The target is a lipoprotein with a Yx(FWY)xxD motif, from Pseudomonadota.

Target sequence: MRKPTAALLALAGAALFSAAVQAQPVKAKDGVLVNEAGMTLYTFDKDAGGKSACNDQCAKIWPPVMAAADAKASGDLTIITRDDGGKQWAYKGKPVYLYSKDAKAGDKSGDNFKDVWHAAKP

Starting nanobody, numbered sequentially along the chain: QLQLVESGGGLVQAGGSMRLSCAASGFIDNYSMGWHRQAPGKQRELVAKIYDSKTKYDDSVKGRFTISRDNTKNTVYLQMNSLKVEDTAVYYCAADLVYLPDDDPYWGQGTQVTVSS

Here is the predicted structure of the unmutated complex.
Amino acid sequence: MRKPTAALLALAGAALFSAAVQAQPVKAKDGVLVNEAGMTLYTFDKDAGGKSACNDQCAKIWPPVMAAADAKASGDLTIITRDDGGKQWAYKGKPVYLYSKDAKAGDKSGDNFKDVWHAAKP
Amino acid sequence: QLQLVESGGGLVQAGGSMRLSCAASGFIDNYSMGWHRQAPGKQRELVAKIYDSKTKYDDSVKGRFTISRDNTKNTVYLQMNSLKVEDTAVYYCAADLVYLPDDDPYWGQGTQVTVSS
Repeated sequence: MRKPTAALLALAGAALFSAAVQAQPVKAKDGVLVNEAGMTLYTFDKDAGGKSACNDQCAKIWPPVMAAADAKASGDLTIITRDDGGKQWAYKGKPVYLYSKDAKAGDKSGDNFKDVWHAAKP
Repeated sequence: QLQLVESGGGLVQAGGSMRLSCAASGFIDNYSMGWHRQAPGKQRELVAKIYDSKTKYDDSVKGRFTISRDNTKNTVYLQMNSLKVEDTAVYYCAADLVYLPDDDPYWGQGTQVTVSS
């Protein structure tokens, strides 16, 4: 007679599943920096010393590219701390942002906006 | 609602100098501040603008006019040197939020500059 079936200890070990929540990593496409969705990233001329000057209402219109709390700097990508304690990606020391009026990947409507916002370049 | 009040206009002889001031009712840190002018029978035109330390001038005033700002006083200045009769206009201060998508700056009421020959 065959032995009873081994207990299905289903690995309910979802504990090994760290969802690495990455805030929109930065990559180059067609001469500009983009996020994972292909949305154009921007720099702001008031930003200096690796510090963001775009907070509150500015950040609603130009959302910072947020980094997860456990994200690590790598190569040209570094992490700055925002005034509210949030973490933001910077590329070559320049904080990067989305633009709320861009509707789809490849839109660049924020480039040279009021001469102080620029599509970020590799 | 940011309010802008210009002062310092008046009558000056050609070759003379004048300094305009624009006092803002609030912080101007996030504004591109500018001076525009409107001569009789002409459209309003940009004269100079400043954001932080970055400046831009109309070609007709380069080397003669200097825009500056003092954020601690919420004030913008236009130093006008080597004035010409052609500089006669109403000068308007403008404040434009650099992160907003609309192109509707705040305007002052203007100050008259008259350059006599």

Every structure and outcome here reflects how a prediction model sees the interface, and none is a laboratory measurement.

The first candidate carries D52R in the binder's CDR2 and scores far below the starting design, which remains the baseline. The aspartate only grazes target K46, and with arginine the model cannot place the binder reliably. A long, positively charged side chain may be unwelcome beside that lysine.

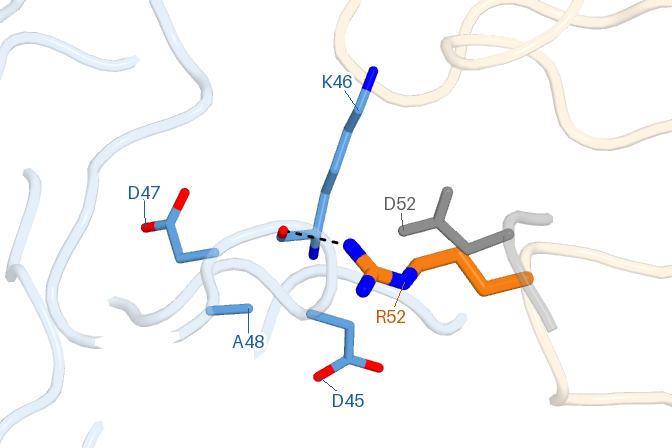
D52R, with the old side chain in gray, the new one in orange and target D45, K46, D47 and A48 in blue. Dashes in these pictures mark polar contacts in a single prediction; the discussion ignores those that don't recur across predictions.

With S32I in CDR1, the binder is more likely to bind, by the model. Serine has no consistent partner, whereas isoleucine rests against target K114, probably using the hydrocarbon stretch of the lysine as a nonpolar surface. In CDR3, binder P101 also gains contact with target F113, and binder D102 forms a salt bridge to target K101. The mutation is kept.

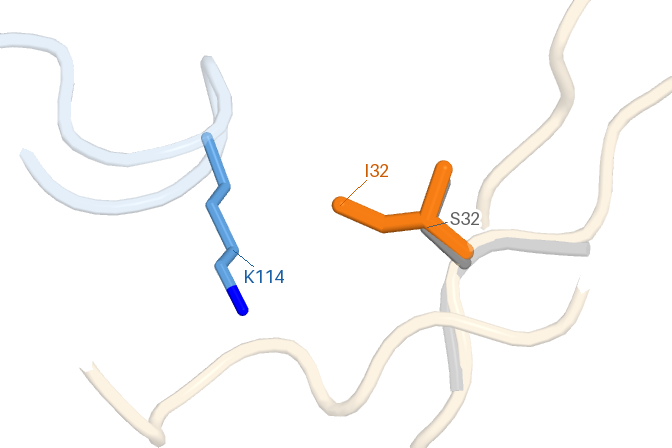
S32I beside target K114.

N30D, in the same loop, scores above the baseline and is carried forward. The asparagine hydrogen-bonds to target K46, while the aspartate only brushes it. A negative charge near lysine could help at a distance, but the contacts themselves do not explain the gain.

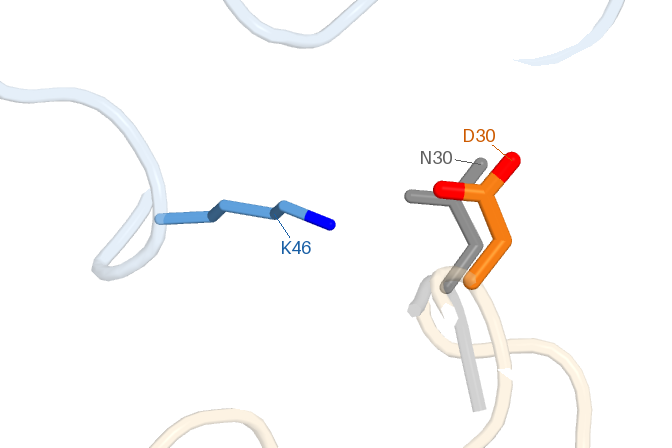
N30D and target K46.

The CDR3 mutation P101T makes binding much less likely in the model. Proline lies against target I61, K101 and F113; threonine keeps K101 and F113 but trades I61 for the target's Y99. Binder Y51 also loses target F44, although binder D30 gains a salt bridge to target K46. Proline restricts the backbone and may hold the loop in a shape that suits this surface. It stays.

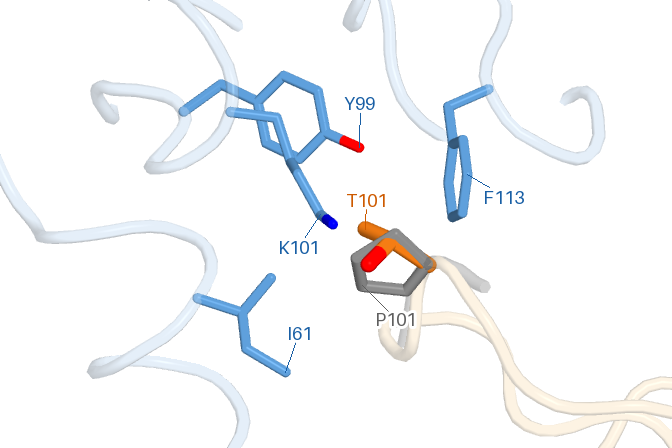
P101T among target I61, Y99, K101 and F113.

A candidate combining Y99F and L100Y in CDR3 scores below the baseline and is set aside. Lacking the hydroxyl, binder F99 loses the hydrogen bond to target Q57, though its ring keeps its neighbors and adds target I61. Binder Y100 retains the leucine's contacts and also reaches Q57. Elsewhere, binder D30 pairs with target K46, but binder P101 leaves target F113 and binder D102 loses its bridge to target K101. Either mutation could be responsible.

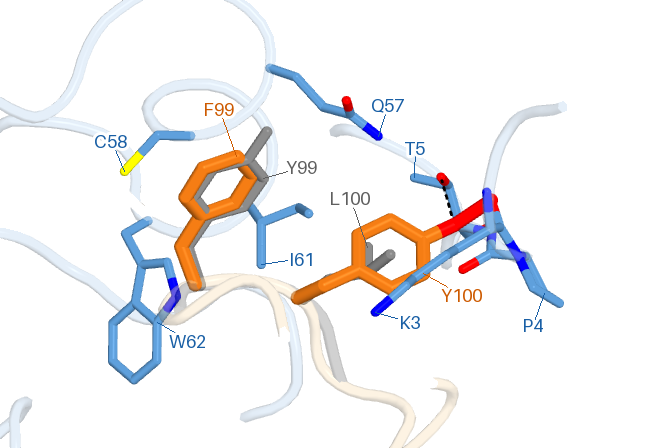
Y99F and L100Y, with target residues including Q57, C58, I61 and W62.

K54S, in CDR2, scores about level with the baseline. The lysine forms a salt bridge with target D45 and a hydrogen bond to the backbone of target D115, while serine makes no lasting contact. Such polar contacts may earn little more than they cost in lost hydration. The baseline keeps K54.

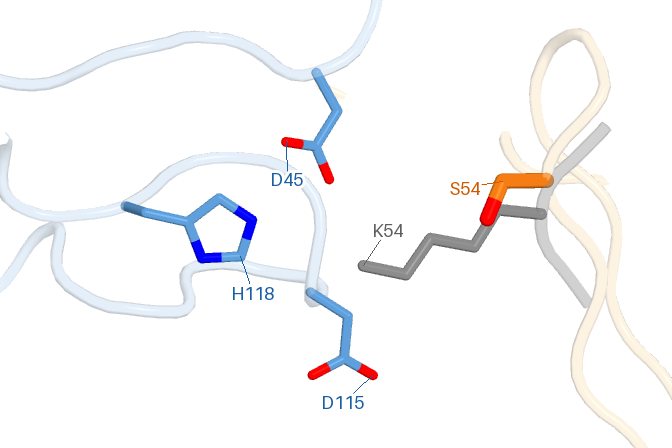
K54S near target D45, D115 and H118.

Under P101Q, the design falls far below the baseline, so proline is retained. Glutamine still meets target F113 but gives up target I61 and K101. Like threonine, it is polar and loses I61, which suggests that the compact nonpolar ring matters for its fit as well as its stiffness.

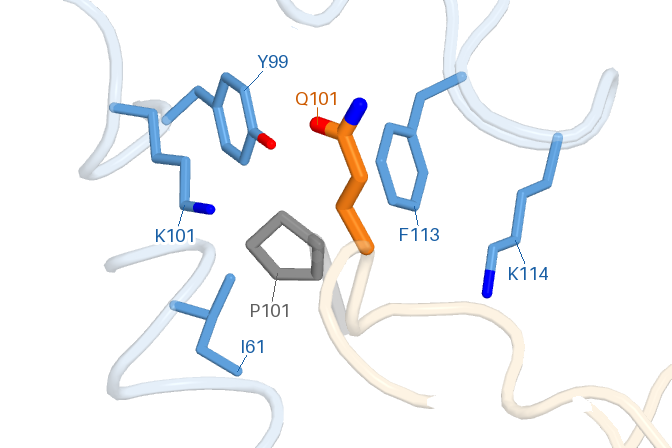
P101Q with target I61, Y99, K101, F113 and K114.

Y51F in CDR2 raises the modelled likelihood of binding and joins the baseline. Both rings sit against target F44, K46 and V116, and the visible difference is a salt bridge from binder D30 to target K46. This largely nonpolar patch plausibly prefers a ring with no hydroxyl to bury.

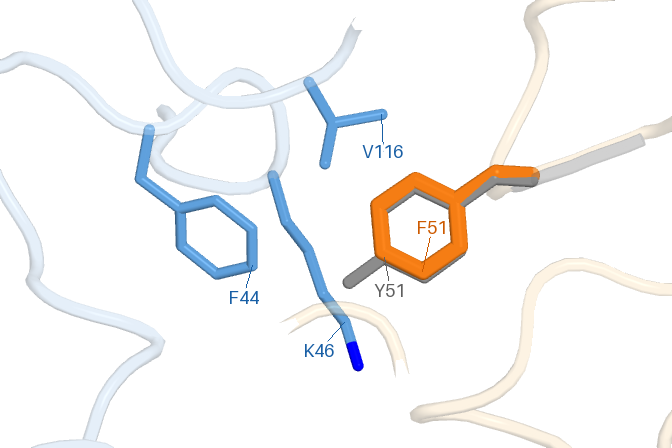
Y51F against target F44, K46 and V116.

Together, D29Y in CDR1 and L100F in CDR3 score far below the baseline, and neither is kept. Binder residue 29 still has its backbone hydrogen bond to target K46, and residue 100 still meets target I61 and bonds to K114. The surrounding loop changes more: binder P101 loses target F113, and binder D102 and D103 lose their salt bridges to target K101 and K114, respectively. New contacts from binder Y99 to target I61 and from binder D102 to target K114 do not compensate. An aromatic ring at 100 may unsettle CDR3, as the L100Y candidate also suggests, but no candidate isolates that effect.

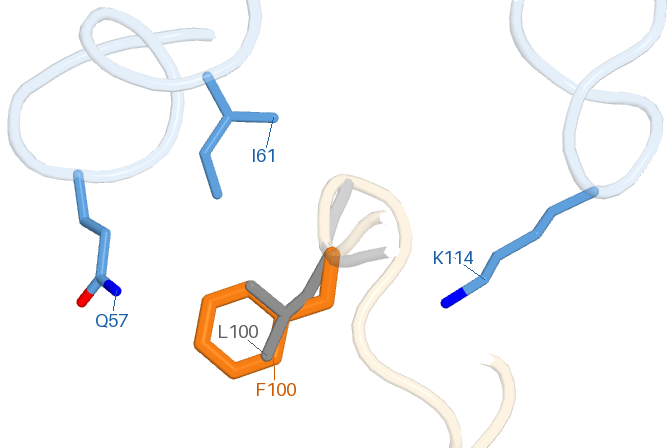
L100F with target Q57, I61 and K114.

With Y99I, the model finds the binder far less likely to bind. The tyrosine lies against target Q57, C58 and W117 and has a backbone hydrogen bond with target W62; the isoleucine variant yields no dependable complex. A shorter, branched side chain presumably cannot cover the surface that a flat ring does. Tyrosine remains.

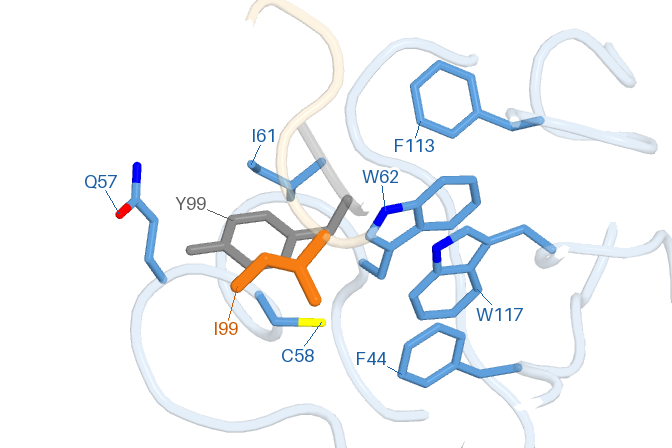
Y99I amid target residues including Q57, C58, W62 and W117.

Pairing I32W in CDR1 with D52L in CDR2 gives a candidate that scores above the baseline and replaces it. Where isoleucine leaned on target K114, tryptophan hydrogen-bonds to that residue's backbone and contacts target V116, as befits a broad ring bearing an NH donor. Leucine settles against target K46, whereas the aspartate only skimmed D45 and K46. Binder K54 gains a hydrogen bond to the backbone of target D115, while binder D29 loses its bond to K46 and binder K49 its salt bridge to D115. Closer packing may explain the gain, but the credit belongs to the pair.

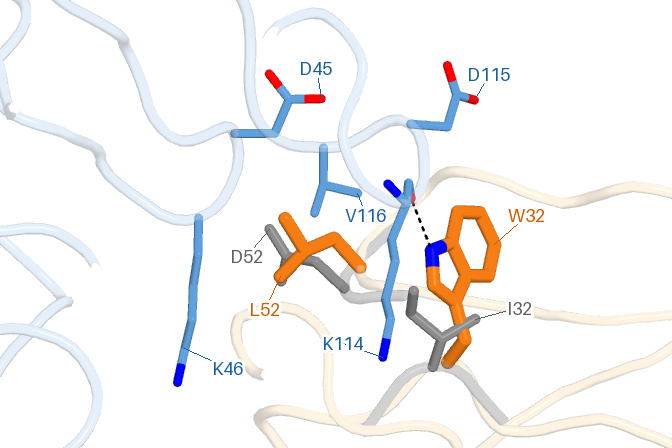
I32W and D52L with target D45, K46, K114, D115 and V116.

K56R in CDR2 leaves the predicted likelihood of binding essentially unchanged. Either side chain forms a salt bridge with target D115, so the shape of the cation seems to matter little. Lysine stays in the baseline.

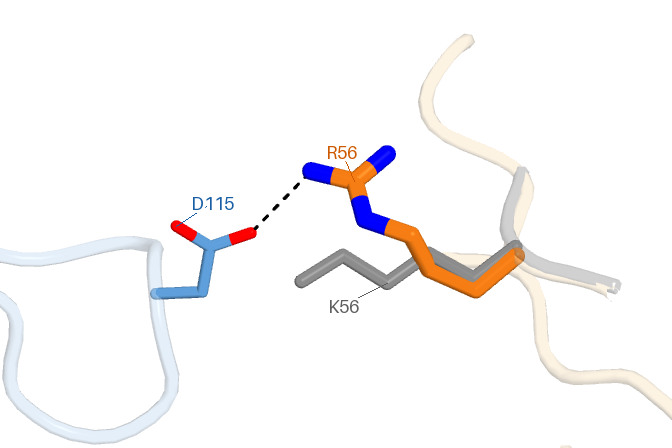
K56R facing target D115.

The candidate bearing V98W in CDR3 scores far below the baseline and is dropped. Valine fits against target F44 and V116 and makes a backbone hydrogen bond with target W117. With tryptophan the model finds no convincing arrangement, probably because the indole is too large for a spot where the chains approach so closely.

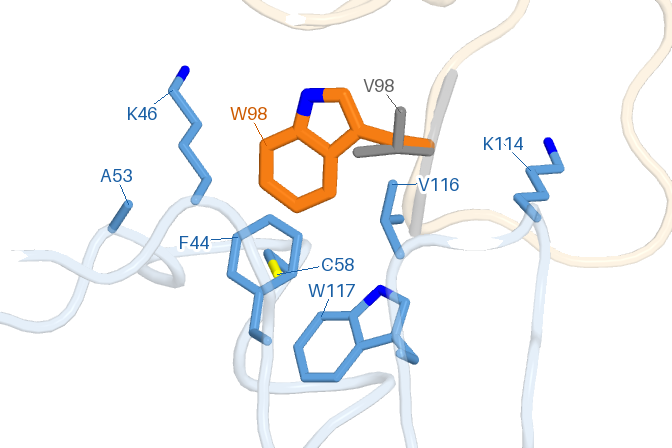
V98W surrounded by target residues including F44, V116 and W117.

Y99N is much less likely to bind, by the model, and is not adopted. Asparagine preserves the contacts with target C58 and W117 and the backbone bond with W62, but loses both the packing and the hydrogen bond at target Q57. Binder F51 also parts from target F44. A small polar group apparently cannot replace the reach of tyrosine.

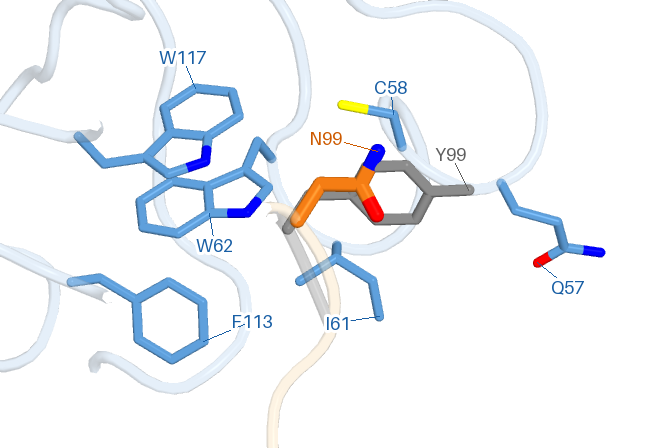
Y99N with target Q57, C58, I61, W62, F113 and W117.

V98D puts the design far below the baseline, which keeps its valine. The model gives no trustworthy placement for this variant. Aspartate is close to valine in size, so the likely cost is burying a charge against the nonpolar target residues F44 and V116.

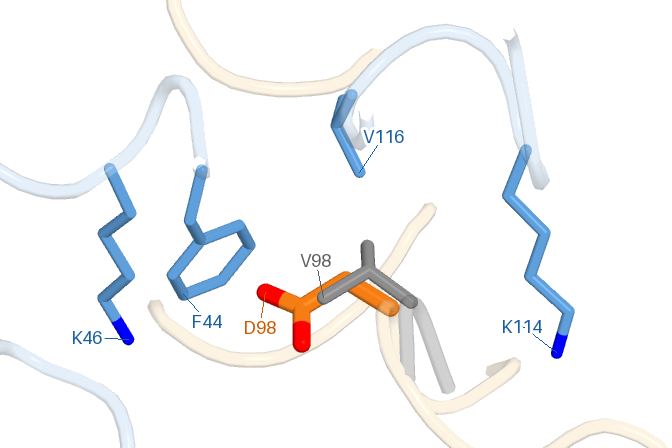
V98D near target F44, K46, K114 and V116.

A candidate with W32L in CDR1 and D102Q in CDR3 scores far below the baseline and is discarded. Leucine touches target K114 but lacks the tryptophan's hydrogen bond and its contact with target V116. Glutamine removes a negative charge at the fringe of target K101 and makes a backbone hydrogen bond with K114. Although binder K56 now lies against target D115, CDR3 loosens: binder Y99 loses its hydrogen bond to target Q57, and binder L100 and P101 lose target I61 and F113, respectively. The two mutations' effects cannot be separated.

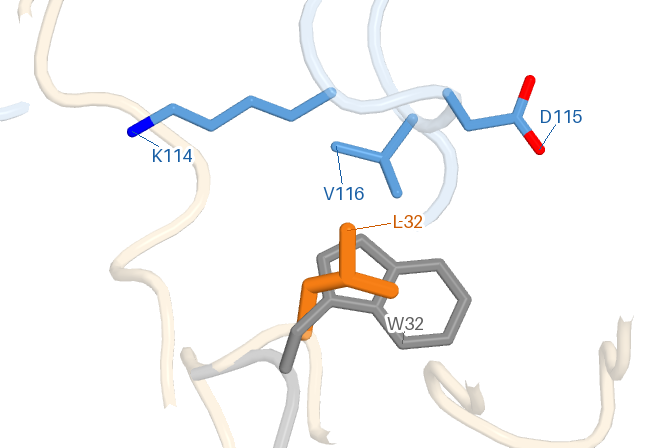
W32L beside target K114, D115 and V116.

The best design of the series carries N30D, S32W, Y51F and D52L. It scores far above the start, and its interface is predicted with confidence.

Final sequence: QLQLVESGGGLVQAGGSMRLSCAASGFIDDYWMGWHRQAPGKQRELVAKIFLSKTKYDDSVKGRFTISRDNTKNTVYLQMNSLKVEDTAVYYCAADLVYLPDDDPYWGQGTQVTVSS

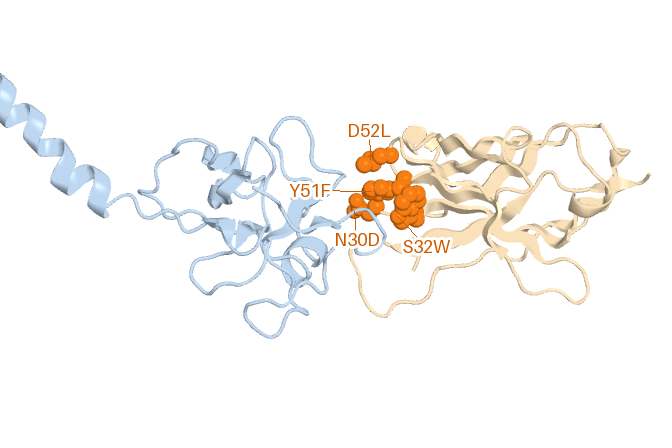
The final complex, with the target in pale blue, the binder in pale orange and the side chains that differ from the start as orange spheres.

Against this target, the predictions favor an interface carried by binder residues 98 to 101 of CDR3. They prefer a small nonpolar valine at 98 against target F44 and V116, a tyrosine at 99 spanning target Q57, C58 and W117, and a proline at 101 against target I61, K101 and F113. Leucine at 100 is the safer choice, though the evidence comes only from paired mutations. Target K114 is held by backbone hydrogen bonds with binder L97 and L100 and by salt bridges from binder D96 and D103.

Around that core, the model favors aspartate at binder position 30 near target K46, phenylalanine at 51 and, as a pair, tryptophan at 32 with leucine at 52. The binder's lysines are more forgiving, with serine tolerated at 54 and arginine at 56. The changes to avoid are bulk or charge at 98, a nonaromatic residue at 99, a polar replacement for the proline at 101, and arginine at 52.